The target is the hydrogenase 3 maturation endopeptidase HyCI from a Candidatus Bathyarchaeota archaeon: MKTKSVARKELKEWLLGAERIVIVGVGNPIFMDDSVGIKLVQDLRGRVPDNVLLIECETTPENYLQEIMDFKPTHVLIVDAALLDLKPGEIALSEPEDLKANNIFSTHFLPVRLFCEYITKASGAKIKLLLIQPKEIDLGEELSPEVFSSKEKIVKLLLSTLSMKNRH

The starting design is an 87-residue minibinder: MSELEWEKARLIAIAEKTIEEIRSAAAFFVMLANDVIRLAKENSPEAREEIRKYIENMEELEELMIRLFKKLIRTLKKLLEVMEEMS

The two are predicted to dock like this:
Amino acid sequence: MKTKSVARKELKEWLLGAERIVIVGVGNPIFMDDSVGIKLVQDLRGRVPDNVLLIECETTPENYLQEIMDFKPTHVLIVDAALLDLKPGEIALSEPEDLKANNIFSTHFLPVRLFCEYITKASGAKIKLLLIQPKEIDLGEELSPEVFSSKEKIVKLLLSTLSMKNRH
Amino acid sequence: MSELEWEKARLIAIAEKTIEEIRSAAAFFVMLANDVIRLAKENSPEAREEIRKYIENMEELEELMIRLFKKLIRTLKKLLEVMEEMS
């Protein structure tokens, strides 16, 4: 698992090599920073090339397995909030195998891990999780300032990275 | 919105979220069980090893669902308590 600036550099390099990309937003849209993955994906809509599929799966990733597998992805990026013992808005880039090994608390992540396993088995896609440390998770629709700022930086990184792929 | 009305709304949202988590865990549990049955028809060393891994995942999902069931019941009991205080 890689964090902070190392995570952003690795994410950029990983996506530059990708031919067919799925980006999945996970979380609950009415629980403040727990919506960051969904809001990030929403910000990408209409702004990514045709080789990118955007999925807002919220809390039911199993409902999207067939759509993802039909797209035949080479790379799947999952965006979610996670308690990482980092400062609010800080990020980590992880692989599904690392969720169990890194003791990431995961009543939330067991279905996500299994979701990843089904995708890998069916498509052979490489999977990474972009995890964002929340400040506050309670009833509410707005992101905290720190998490909002982090989302904005990640959206800019993704948009610039994905547009470069269209130059070949 | 009063403090009790806010707490009631919060507990309802938590309960709805927990129900979705149960549904998702149960969906994966059923999916894994069906895959085990399918793989059992093949009876190869590779199939047996996958079956073992799937059953381990099903055991983890069982433990998760038990925790979610308890959380849901606890949340609904708190919701009833708040409703009684509002009356």

The site includes a largely hydrophobic helical surface, formed by target Leu65, Leu110, Pro111, Leu114, Phe115 and Tyr118 alongside charged Glu62, Lys100, Arg113 and Lys121. Both binder helices lie against it, and the first also reaches target loops carrying Phe31, Asp138 and Leu139. All structures and shifts in binding here come from computation, not experiment. Every swap is made in the best binder so far, the incumbent.

What does Ile14Lys/Asp35Tyr do to the starting design? It is predicted to weaken binding greatly. In the first helix, Ile14 rests on target Phe31, while Asp35 hydrogen-bonds to target Tyr118. The new design has no reliable placement, so its contacts are unknown. Charge beside an aromatic ring or the loss of the hydrogen bond could each be responsible.

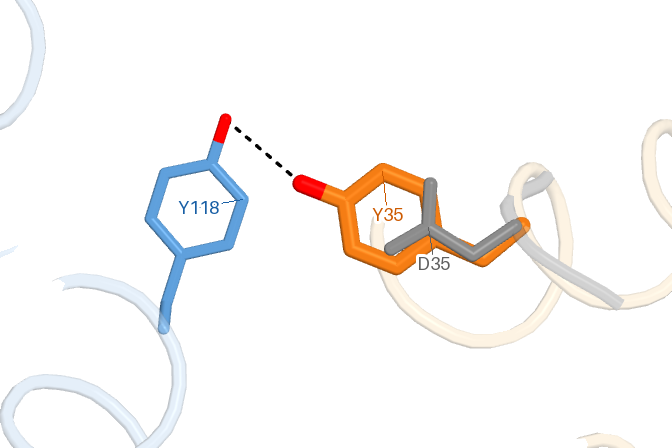
Asp35Tyr beside target Tyr118, with the old side chain gray, the new one orange and target residues blue. These views use one predicted model apiece and draw its polar contacts as dashes; the text goes by what most predictions agree on, which may be fewer bonds.

How does Glu21Thr/Met31Val/Leu64His fare? Computed binding drops steeply. Glu21 has no stable partner in the incumbent, but Met31 touches target Leu65 and Tyr118, and Leu64, in the second helix, meets target Thr107, Leu110 and Pro111. No dependable complex emerges after the swaps. Shorter or more polar side chains may spoil the hydrophobic fit.

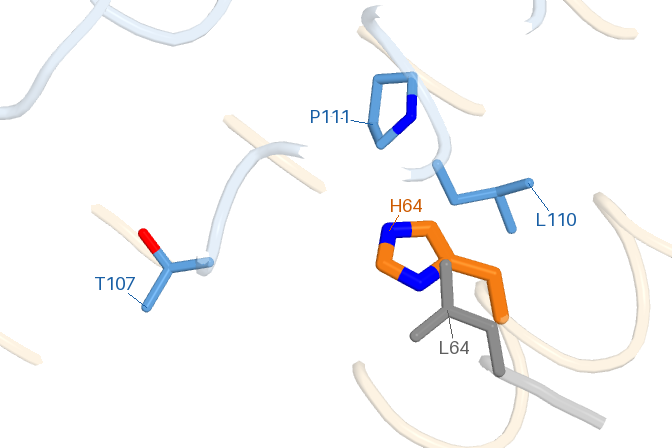
Leu64His with target Thr107, Leu110 and Pro111.

What follows from Trp6Glu/Asp35Leu? The pair is predicted to impair binding severely. Trp6 normally lies against target Leu139, a poor partner for glutamate, and leucine cannot reproduce Asp35's hydrogen bond to target Tyr118. Either mismatch might matter, but the binder's position is too uncertain to reveal new contacts.

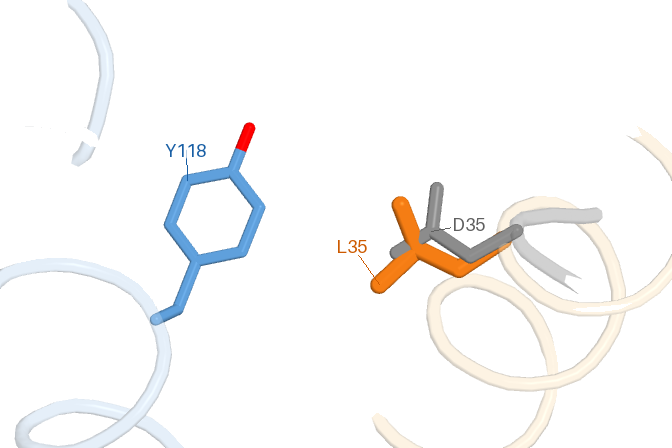
Asp35Leu next to target Tyr118.

And Trp6Lys/Ala13Phe? Computed binding goes far down. Phe13 touches target Phe31, as alanine does, while Lys6 gives up the contact with target Leu139. Farther away, binder Asn57 loses its hydrogen bond to target Arg113. Both charged replacements of Trp6 suggest that its broad ring is useful, though neither is tested alone.

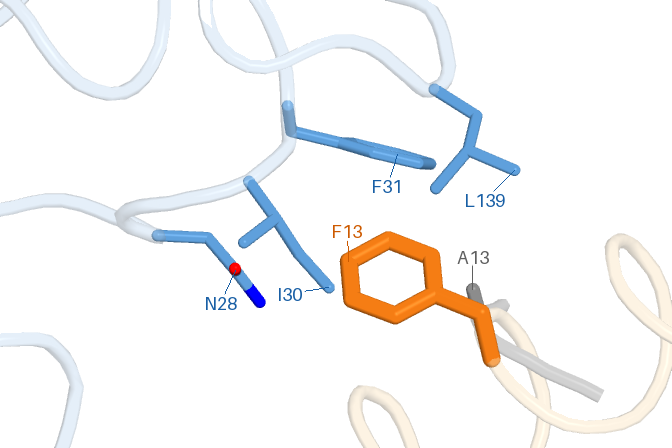
Ala13Phe among target Asn28, Ile30, Phe31 and Leu139.

What happens when Phe28Tyr adds a hydroxyl to the first helix? The swap is predicted to weaken binding. Phe28 nestles among target Glu62, Pro111, Leu114, Phe115 and Tyr118. Tyrosine keeps these neighbors and hydrogen-bonds to the backbone of target Glu62 and Pro111, but binder Leu64 parts from that proline. The new bonds may not repay the cost of burying a polar group and disturbing nearby packing.

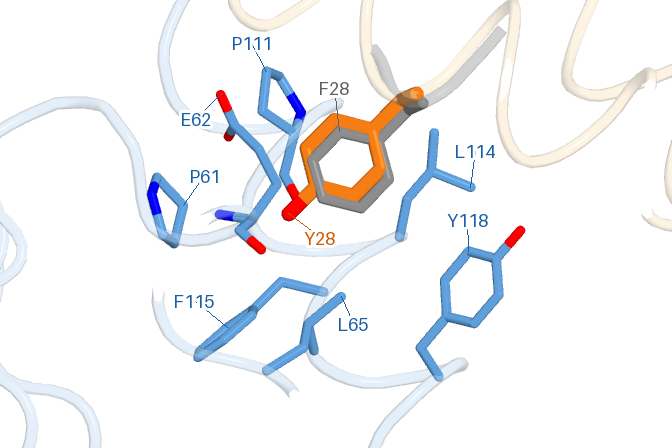
Phe28Tyr surrounded by target Glu62, Pro111, Leu114, Phe115 and Tyr118.

Does Glu20Asn/Arg23Met/Asn57Ser make a difference? Computed binding is about the same, and the incumbent stays. Before and after, binder positions 20 and 23 only graze target Thr59 and Glu62, respectively. Asn57 hydrogen-bonds to target Arg113 and leans on target Leu114, whereas the shorter serine scarcely reaches them. Binder Leu64 also leaves target Thr107. These contacts appear dispensable, unless the swaps offset one another.

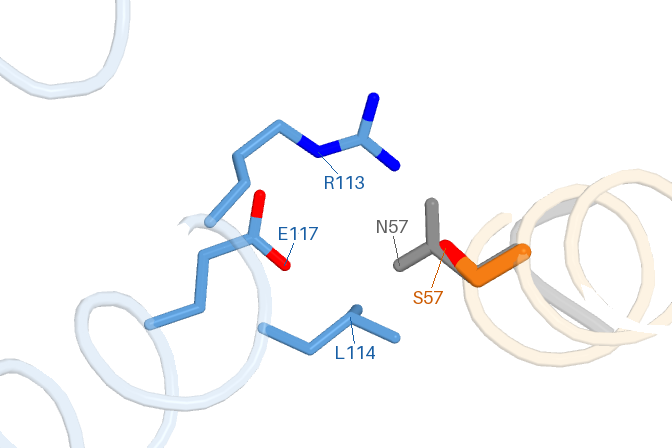
Asn57Ser near target Arg113, Leu114 and Glu117.

What comes of Ala27Tyr/Glu50Trp/Tyr54Glu? Together they are predicted to weaken binding sharply. Tyr27 keeps alanine's contact with target Glu62 and adds target Leu65. Trp50 replaces a salt bridge to target Lys121 with packing, while position 54 still just brushes that lysine. Binder Asp35 now pairs with the lysine, and both it and binder Phe28 lose target Tyr118. That disruption plausibly outweighs the gains.

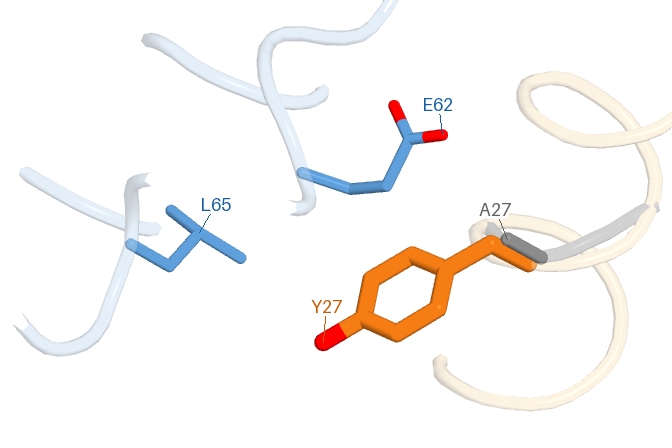
Ala27Tyr with target Glu62 and Leu65.

What does Met31Val do alone? Computed binding falls a long way. Methionine spans target Leu65 and Tyr118, but the short, branched valine reaches only the tyrosine. Binder Phe28 also loses target Pro111, and binder Asn57 its bond to target Arg113. Reach seems important here, and this swap could suffice to explain the earlier design containing it.

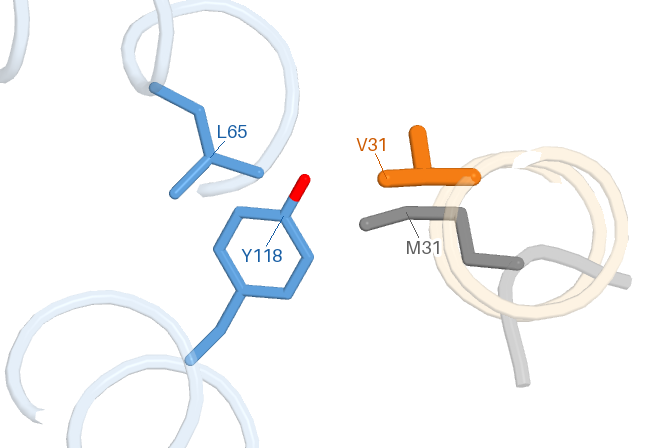
Met31Val facing target Leu65 and Tyr118.

Suppose Glu60Asp/Leu61Ala shortens neighboring side chains in the second helix: what then? This is predicted to impair binding heavily. Glu60 forms salt bridges with target Lys100 and Arg113; aspartate keeps only the latter, touches target Leu114 and sits near the like charge of target Glu117. Ala61 surrenders most of leucine's packing against target Leu110 and Leu114. The binder shifts, gaining polar contacts around target Glu58 and Thr59 but losing packing at binder Ala13, Ala27 and Phe28. Repulsion and lost hydrophobic cover may both contribute.

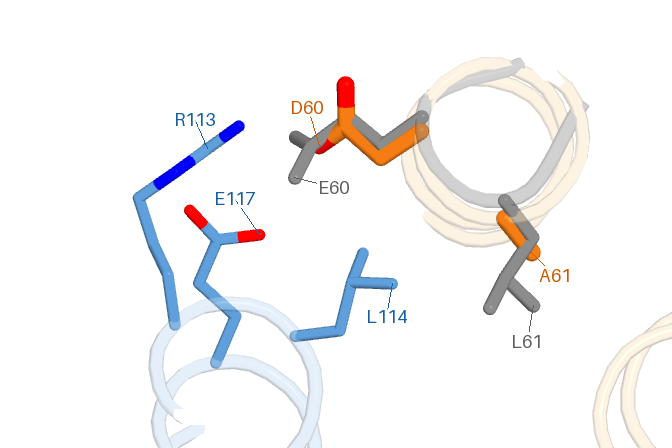
Glu60Asp/Leu61Ala near target Arg113, Leu114 and Glu117, with the old binder overlaid on the new pose.

How does Leu32Gln/Arg67Lys compare with the incumbent, still the starting design? It is predicted to strengthen binding, and both swaps carry forward. Leu32 simply rests against target Tyr118, whereas glutamine hydrogen-bonds to it. Lys67 loses arginine's faint contact with target Thr107. An amide suits a tyrosine hydroxyl, making Gln32 the likelier contributor, although it is not tested separately.

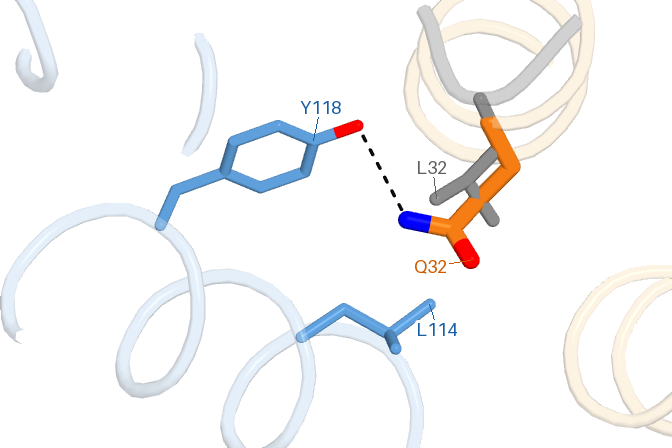
Leu32Gln alongside target Leu114 and Tyr118.

What is the effect of adding Glu3Lys/Lys17Asp/Glu20Met? Computed binding goes up, and this design becomes the incumbent. Position 3 has no lasting target contact either way. Position 17 trades packing against target Phe31 for a hydrogen bond to target Asn28. Met20 settles on target Thr60, which glutamate only skims. A better fit to these loops is plausible, but the credit cannot be divided.

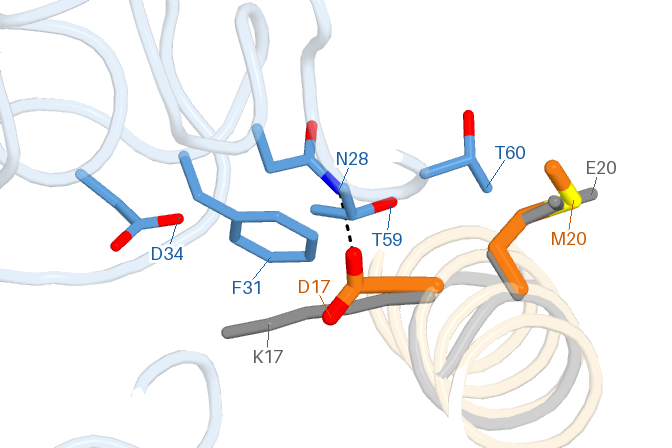
Lys17Asp/Glu20Met with target Asn28, Phe31, Asp34, Thr59 and Thr60.

Does Ser87Gly matter? Predicted binding is essentially unchanged, so serine stays. Neither residue makes steady contact with the target from the binder's terminal loop, which probably explains the indifference.

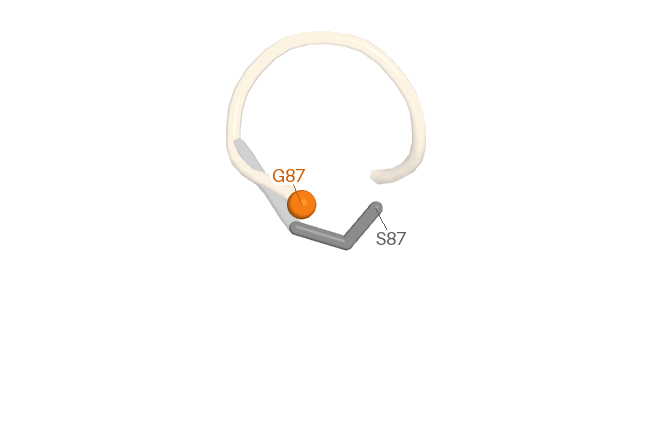
Ser87Gly, with no target residue near enough to draw.

What about Leu64Arg? The swap is predicted to impair binding and is dropped. In this incumbent Leu64 touches target Leu110, while arginine touches target Pro111 as well. The contacts alone do not explain the decline, though placing a charge against nonpolar residues may be costly.

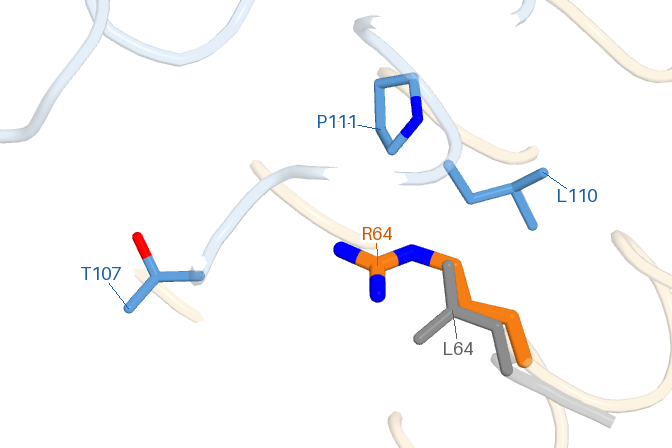
Leu64Arg beside target Thr107, Leu110 and Pro111.

How does the charge reversal Glu21Arg turn out? It is predicted to improve binding and joins the incumbent. Glu21, in the first helix, by now hydrogen-bonds to target Thr107; arginine instead forms a salt bridge with target Asp34. This lone swap earns the credit, probably because its long, positive side chain reaches a complementary charge.

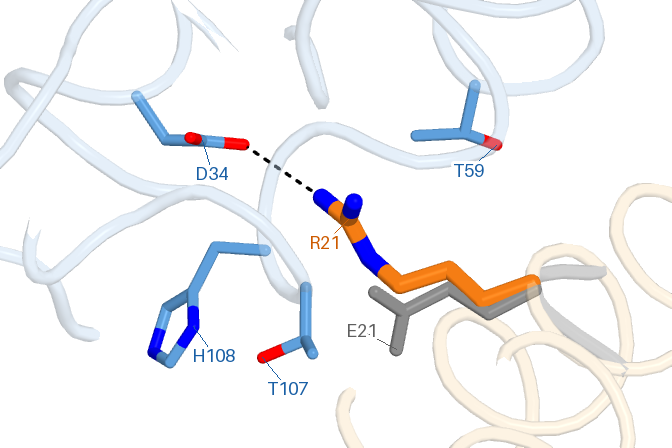
Glu21Arg among target Asp34, Thr59, Thr107 and His108.

What does Met20His change? Computed binding holds about level, and methionine is retained. In the current complex Met20 only brushes target Thr59 and Thr60, and histidine does likewise. Such a marginal contact seems to demand little of the side chain.

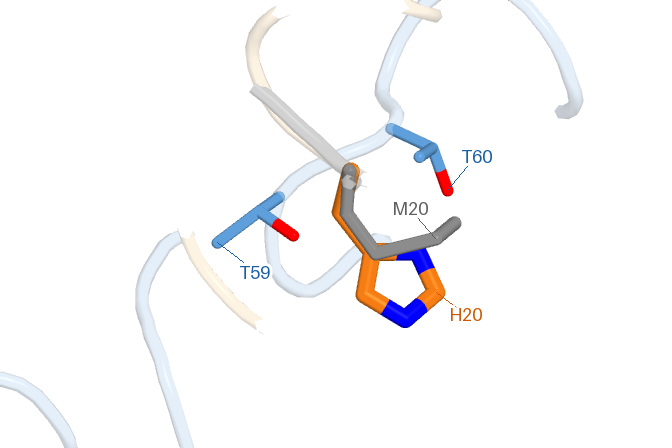
Met20His near target Thr59 and Thr60.

Where does Glu60Ala/Leu61Met lead? Computed binding goes down, leaving the incumbent in place. Ala60 forfeits the salt bridge to target Arg113 and hardly reaches target Leu110. Met61 preserves leucine's contacts with target Leu110 and Leu114 and adds target Pro111. The missing charge pair is the more obvious suspect, though methionine could also fit less well.

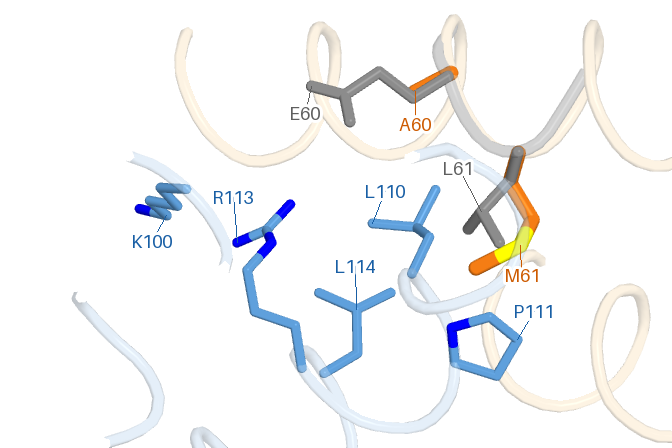
Glu60Ala/Leu61Met with target Lys100, Leu110, Pro111, Arg113 and Leu114.

What results from Met20Arg/Tyr54Asn? Predicted binding hardly moves, and neither swap is kept. Like methionine, Arg20 skims target Thr59 and Thr60, and it also grazes target Asn28. Asn54 loses the hydrogen bond that Tyr54 now makes to target Lys121. That bond appears to add little, unless arginine compensates.

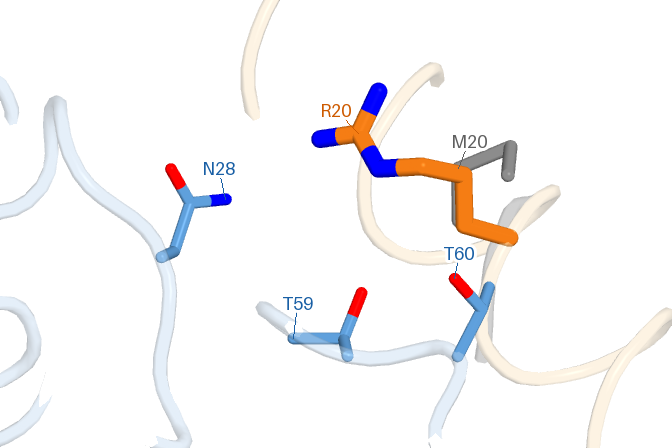
Met20Arg beside target Asn28, Thr59 and Thr60.

The best design overall carries Glu3Lys/Lys17Asp/Glu20Met/Glu21Arg/Leu32Gln/Arg67Lys and is predicted to bind far more strongly than the start: MSKLEWEKARLIAIAEDTIMRIRSAAAFFVMQANDVIRLAKENSPEAREEIRKYIENMEELEELMIKLFKKLIRTLKKLLEVMEEMS

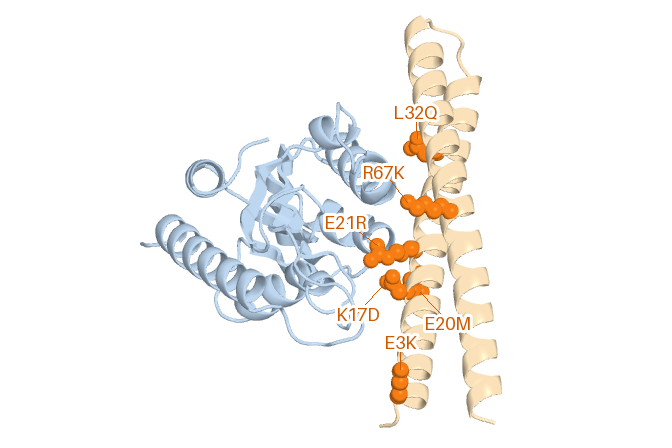
The whole final complex, with the target pale blue, the binder pale orange and side chains that differ from the start as orange spheres.

Against this target, the predictions favor a hydrophobic center with well-matched polar partners around it. On the binder, that center is phenylalanine at 28, a long nonpolar side chain such as methionine at 31, and leucines at 61 and 64, together covering target Leu110, Pro111, Leu114, Phe115 and Tyr118. Binder Trp6, Ala13 and Ile14 extend the nonpolar contact to target Leu139 and Phe31.

Among polar contacts, the clearest preference is for binder Arg21 opposite target Asp34. Designs with several swaps also support hydrogen bonds from binder Gln32 and Asp35 to target Tyr118 and from binder Asp17 to target Asn28, plus salt bridges from binder Glu60 to target Arg113 and perhaps binder Glu50 to target Lys121. Binder positions 20 and 87 look tolerant.

The predictions disfavor a hydroxyl on the ring at binder position 28, valine at 31 and arginine at 64, and, less certainly, charges at 6 and 14 or shortened side chains at 60 and 61. Extra contacts do not guarantee stronger computed binding, particularly when they displace existing ones with target Pro111 or Tyr118.